The target is an HTH tetR-type domain-containing protein.

Target sequence: MPKRVDHQERRTRIADALMRVAAQHGLEAVSLRHVATEAGVSAGMVQHYFRTKDEMMTFAMEAVKDRNETRITAAIEALGPAPEPRDLLRTFLVTLLPLGDESRADGRVALAFLAYRAVRPAASPGLRDETAQMVSFMASLLPGNDEAGAAGLLALMEGLGLYLLGGQYTDEQALAALDAQLSRLFGR

Starting binder: EEDEEELRKLAKRLERYLKMLIKLLKPLNGGGGDDDDRRTLAFLAIFYLFVRRLLRKLRRLLEELEE

Backbone model:
């Protein structure tokens, strides 16, 4: 099926170009023209795979989510076979913080997407469910299955990410703030 | 059509699996459990994240099929 492979290869090339534009110039720079230039194809070719800026932004955020989940799985596995619930939760949250070069690039995409969604509250029901699933997961690792504590902790992690990306916090300040909140939630 | 309906049924089943996994995770977070409980916790946490990823990808596919 040579024709099908050629389309998939072209789609992948355009998708990779989209992610390079987003990582290097920010999600706001993602446009049909910029992606086409980066991919070495026409704007019409890009539009065949991504019809709108919303589709491109959603694709970029989905790719960030995929990378985050891969990093989280690897980090949890690196803890060894029998981690304490607190260590598991801390590892999950630290892995989501923009502390390394790749995490910072993905963090910028996530921050821009969050801002984009904030002015479009009629998001798909799936986005609301994804947030609820994350809160439930985090709560399942907290004493007493504390749903409100989990929701607050997720918001704290997002805020720490913002200050890390903006340079207001050092890595040490962000980790100290996270660890202080974990101590309060775990009572130690 | 029929394929779209089967994918929606699969999405509903994955949603139920996520809820079940939370129920299985909750009793394991007590902190005083043995190594088997903590091993199970780690496995179920990774599996939860995996099923969540599958559901996200499936919902994305359904959105693309919606016309």

All structures and effects on binding described here were computed, not measured.

## Design 1: N29K, A45V

The binder's N29, on helix 1, hydrogen-bonded to the target's N145 and the backbone of S140 and L142. Its A45, on helix 2, lay against target L88 and F137. With both swaps, the design underperformed the starting binder in silico.

K29 kept only the hydrogen bond to S140, and V45 lost L88. Asparagine's short amide may suit this stretch of backbone better than a long lysine, though the bulkier valine could also have been responsible.

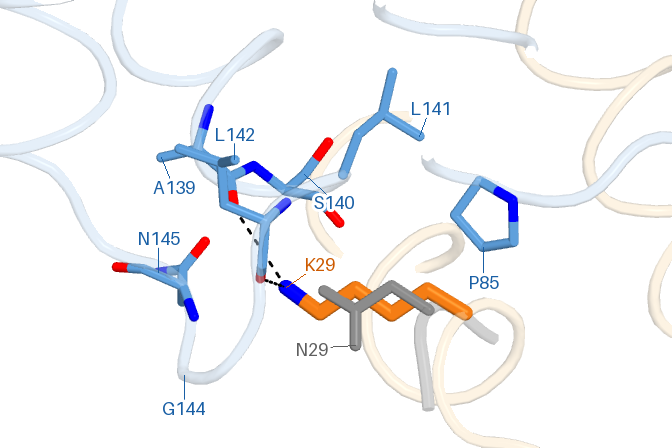
N29K near target S140, L142 and N145, with the old side chain gray, the new one orange and target residues blue. These views use one predicted model apiece and draw its polar contacts as dashes; only those that persist from model to model count as bonds in the text.

## Design 2: G33L, E67R

Neither G33, in the binder's connecting loop, nor its terminal E67 had a steady target contact. The pair of swaps outperformed the start in silico and became the running best.

L33 rested on target P85, while R67 formed a salt bridge with target E55 despite the nearby positive R51. Either the nonpolar contact or the charge pair could explain the gain.

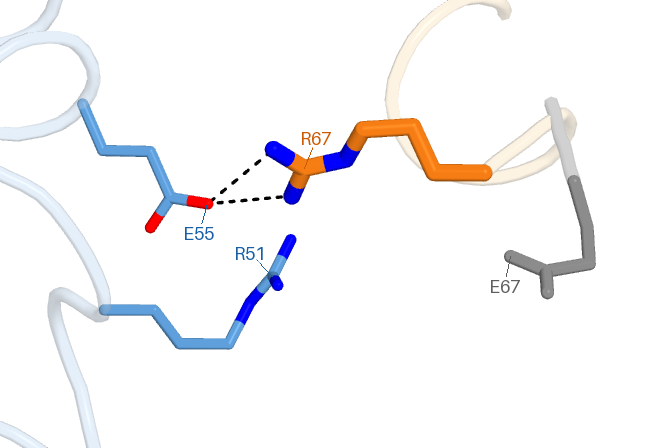
E67R beside target R51 and E55.

## Design 3: K19D, N29K, G30D

On binder helix 1, K19 and G30 had no lasting partners, while N29 bonded to target S140, L142 and N145. In silico, this combination underperformed the running best by a wide margin.

Of those bonds, K29 retained only the one to L142. D19 and D30 merely grazed target Q133 and N145, respectively, and binder R52 lost its hydrogen bonds to target E130 and Q133. Weaker hydrogen bonding in both regions probably contributed.

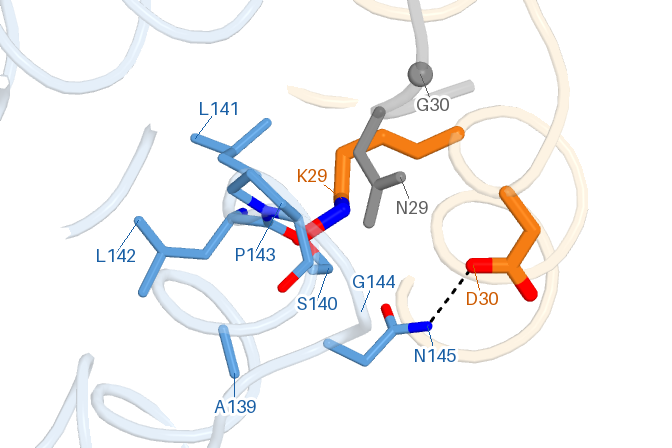
N29K and G30D along the target segment from A139 to N145.

## Design 4: K26R, L49Y, R53Q

Binder K26 touched target N145, L49 sat against target F92 and F137, and R53 formed a salt bridge with target D66. The result heavily underperformed the running best in silico.

R26 still met N145, and Y49 added contacts with target E69 and I72. Q53 traded the salt bridge for hydrogen bonds to target T70 and the D66 backbone. Placing a hydroxyl among nonpolar side chains may have been costly, as may removing a positive charge beside an acidic patch.

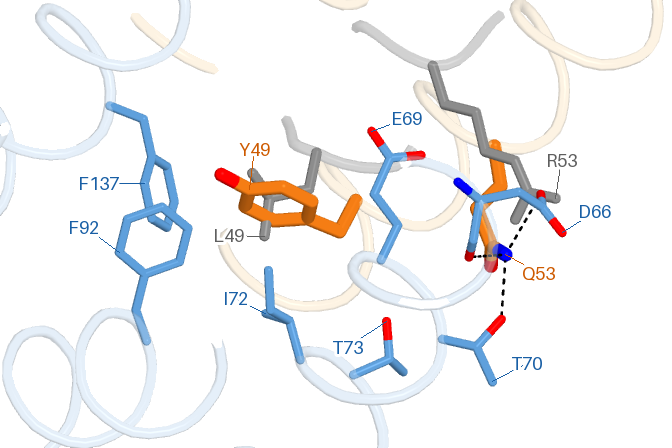
L49Y and R53Q with target D66, E69, T70, I72, F92 and F137.

## Design 5: D3T, R53K

The binder's D3 had no steady target contact, whereas R53 lay against target D66 and E69 and paired with D66's charge. This design matched the running best in silico and was not carried forward.

T3 stayed off the interface, and K53 kept only the E69 contact. That particular salt bridge therefore seemed dispensable, at least while position 53 stayed positive.

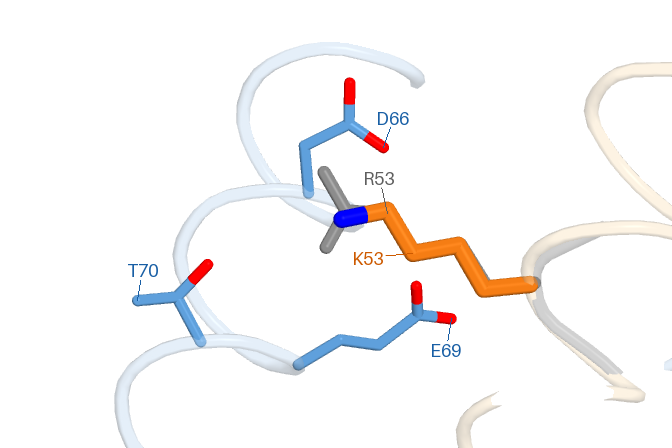
R53K near target D66, E69 and T70.

## Design 6: I22M, L25F

Binder I22 and L25, both on helix 1, rested on target S136 and S140, respectively. Swapping them gave a design that strongly underperformed the running best in silico.

Both new side chains reached target F137, but along the same helix L18 lost target Q133, K26 lost N145, and N29 lost its bond to the S140 backbone. The longer or bulkier residues may have kept the helix from seating properly.

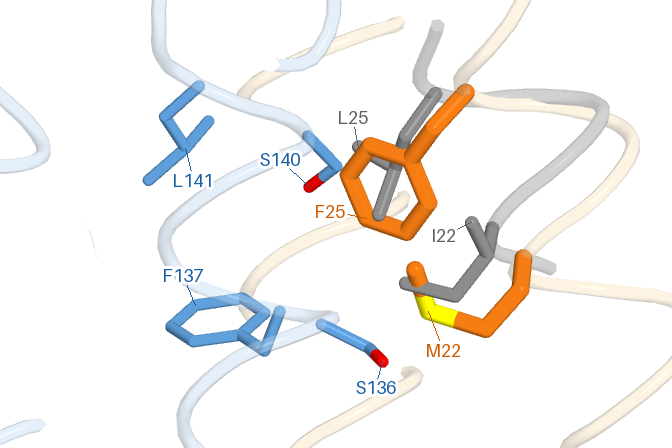
I22M and L25F facing target S136, F137, S140 and L141.

## Design 7: L18I, Y48Q, R52Y

Binder L18, Y48 and R52 all contacted target Q133. Y48 also leaned on target F137, and R52 formed a salt bridge with target E69. The variant underperformed the running best in silico, and the gap was large.

No reliable binding pose emerged, so its contacts could not be read. Losing an aromatic contact and a charge pair together is a plausible cause.

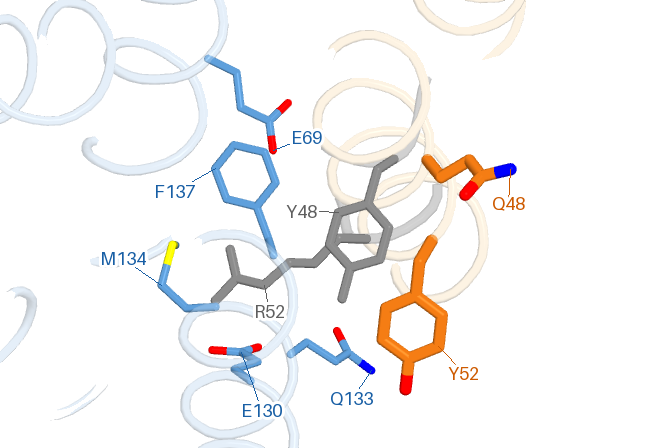
R52Y and Y48Q with target E69, E130, Q133 and F137.

## Design 8: A42R, L49F, E63R

Along binder helix 2, A42 touched target P83, L49 met target F92 and F137, and E63 had no steady partner. Together these swaps outperformed the running best in silico, and all three were kept.

R42 hydrogen-bonded to the backbone of target E77 and G80, where a helix gives way to a loop. F49 kept both aromatic neighbours and added target E69 and I72, as tyrosine had, but without a hydroxyl to accommodate. R63 formed a salt bridge with target E62. Each change made chemical sense, but none was tested alone.

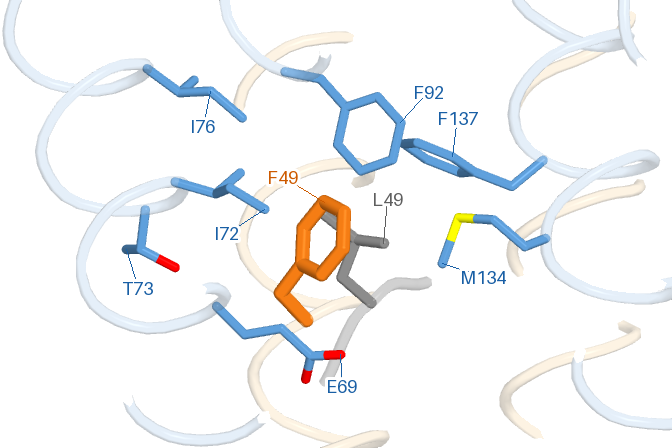
L49F among target E69, I72, F92 and F137.

## Design 9: Y48F, R52S, R53K

Binder Y48 hydrogen-bonded to target Q133 and touched F137. R52 and R53 both lay against target E69, with R52 supplying a salt bridge and also touching M134. In silico, the new sequence greatly underperformed the running best.

It could not be placed on the target with confidence. Since R53K had been tolerated earlier, suspicion falls on the loss of the Y48 hydroxyl or the long, charged R52.

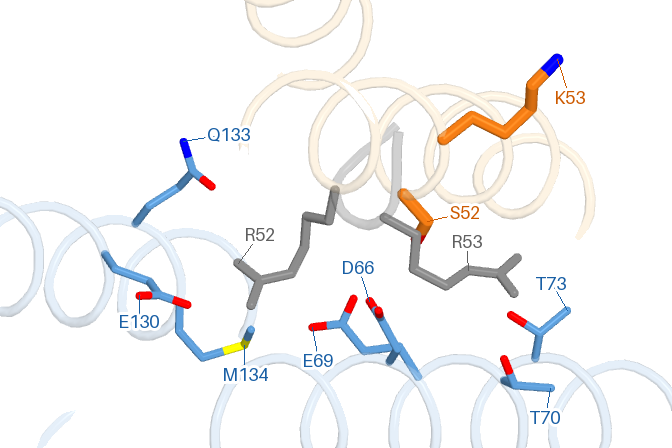
R53K and R52S, laid onto the earlier design's pose, near target D66, E69, Q133 and M134.

## Design 10: K26A, P27E, R53K

Binder K26 touched target S140 and N145, P27 had no steady contact, and R53 rested on target E69. This set outperformed the running best in silico and replaced it.

A26 kept only S140, E27 found no partner, and K53 added a hydrogen bond to target T70. Binder N29 also gained a bond to the target's L141 backbone. Alanine and glutamate both favor helices, while proline disrupts them, so a better-formed helix 1 may have helped, although the swaps' effects cannot be separated.

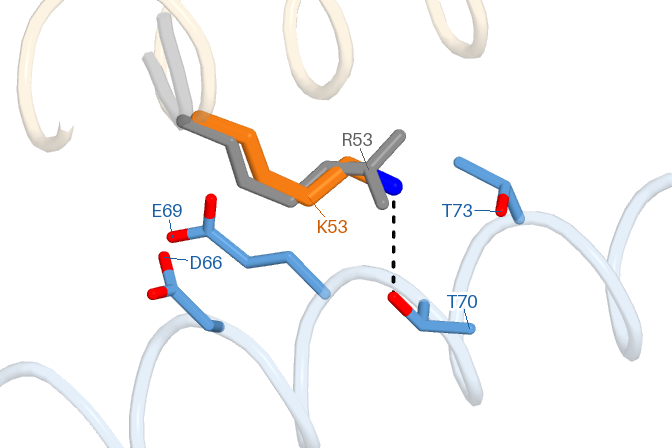
R53K beside target D66, E69, T70 and T73.

## Design 11: N29K, R52S

The binder's N29 now bonded to the backbone of target S140, L141 and L142, while R52 paired with target E69 and hydrogen-bonded to Q133. The double swap underperformed the running best in silico.

K29 exchanged the L141 bond for one to target N145. S52 hydrogen-bonded to E69 but lost the salt bridge and Q133, probably because serine is neutral and too short to span both residues.

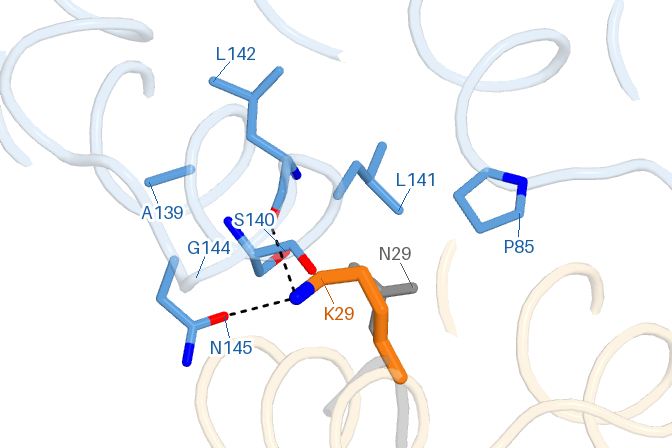
N29K with target P85, S140, L141, L142 and N145.

## Design 12: L25I, R39E, L65V

Binder L25 touched target F137, R39 lay on target P81 and A82, and L65 had no steady partner. The design came out about level in silico, leaving the running best in place.

I25 added target S140 and L141, E39 hydrogen-bonded to the A82 backbone, and V65 stayed unengaged. The extra contacts brought no net benefit, and position 39 apparently did not need a positive charge.

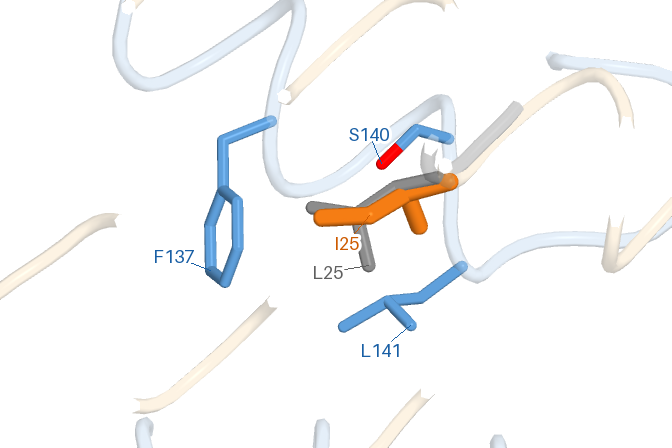
L25I against target F137, S140 and L141.

## Design 13: L25I, N29K, R56I

Binder L25 met target F137, N29 held the target backbone from S140 to L142, and R56 formed salt bridges with target D66 and E69. Compared with the running best, this variant underperformed in silico.

I25 made the same contacts as in the previous design, K29 again lost the L141 bond, and I56 touched only target K65. With L25I apparently tolerated, the lysine or the missing salt bridges are likelier causes.

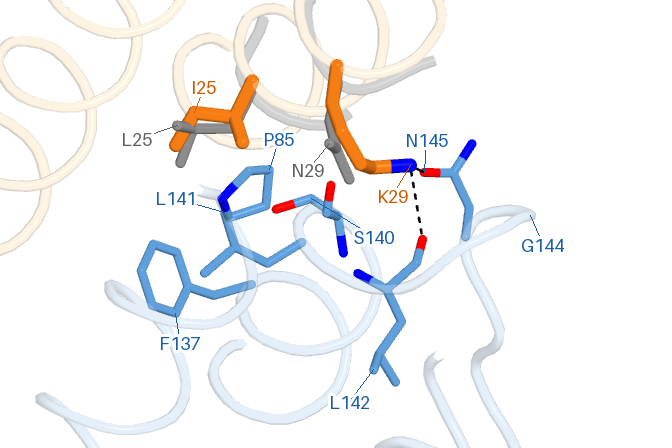
N29K and L25I near target P85, F137, S140, L141 and N145.

## Design 14: D35G, R39E, R60Q

Binder D35 only brushed target A82, R39 rested on P81 and A82, and R60 paired with target E62 and D66. Performance in silico was essentially unchanged, and the running best stayed.

G35 and E39 kept their predecessors' contacts, while Q60 hydrogen-bonded to E62. Neighbouring binder arginines may have covered the acidic patch well enough without R60.

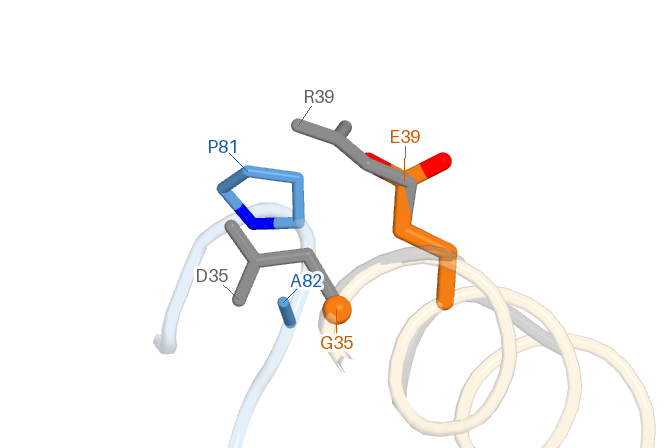
R39E and D35G beside target P81 and A82.

## Design 15: R39Y, E64D

Binder R39 contacted target P81 and A82, and E64 formed a salt bridge with target R11. These swaps roughly tied with the running best in silico and were not kept.

Y39 touched only P81, and the shorter D64 scarcely reached R11. Both lost interactions therefore seemed of minor importance.

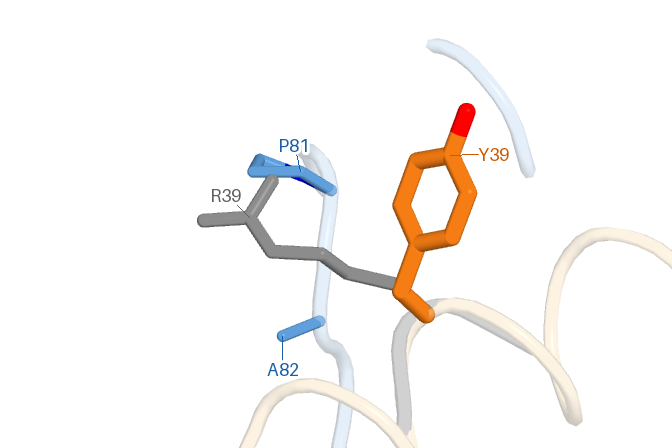
R39Y next to target P81 and A82.

## What the predictions favor

Design 10 was the best overall and far outperformed the starting binder in silico. It carried K26A, P27E, G33L, A42R, L49F, R53K, E63R and E67R.

Final binder: EEDEEELRKLAKRLERYLKMLIKLLAELNGGGLDDDDRRTLRFLAIFYFFVRKLLRKLRRLLRELER

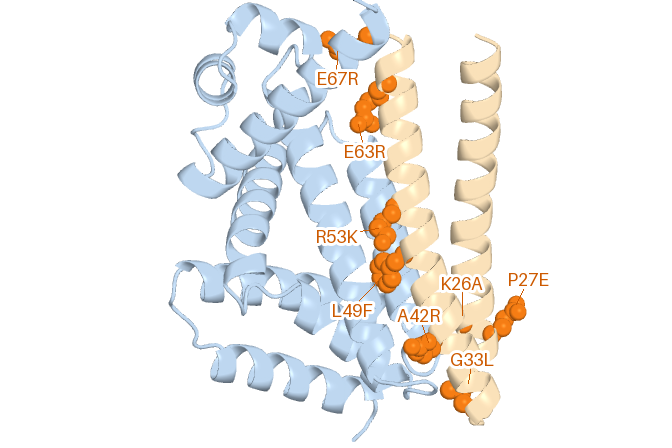
The final complex, with the target pale blue, the binder pale orange and side chains that differ from the start as orange spheres.

The predictions favor a nonpolar centre, with binder F49 against target I72, F92 and F137, and I22, L25 and Y48 also gathered on F137. Binder L33 and L41 cover target P85. Around this centre they favor well-placed hydrogen bonds: asparagine at 29 for the target backbone from S140 to L142, tyrosine at 48 for Q133, and arginines at 38 and 42 for the backbone from E77 to A82.

The target's acidic E55, E62, D66 and E69 suit long, positive side chains, notably binder R52 and R56, supported by K53, R63 and R67. Binder positions 35, 39, 60 and 64 appeared tolerant.

Because swaps came in groups, the warnings for single positions are inferences. For predicted affinity, the changes to avoid are lysine at 29, methionine at 22 together with phenylalanine at 25, tyrosine at 49 together with a neutral 53, and replacing Y48, R52 or R56.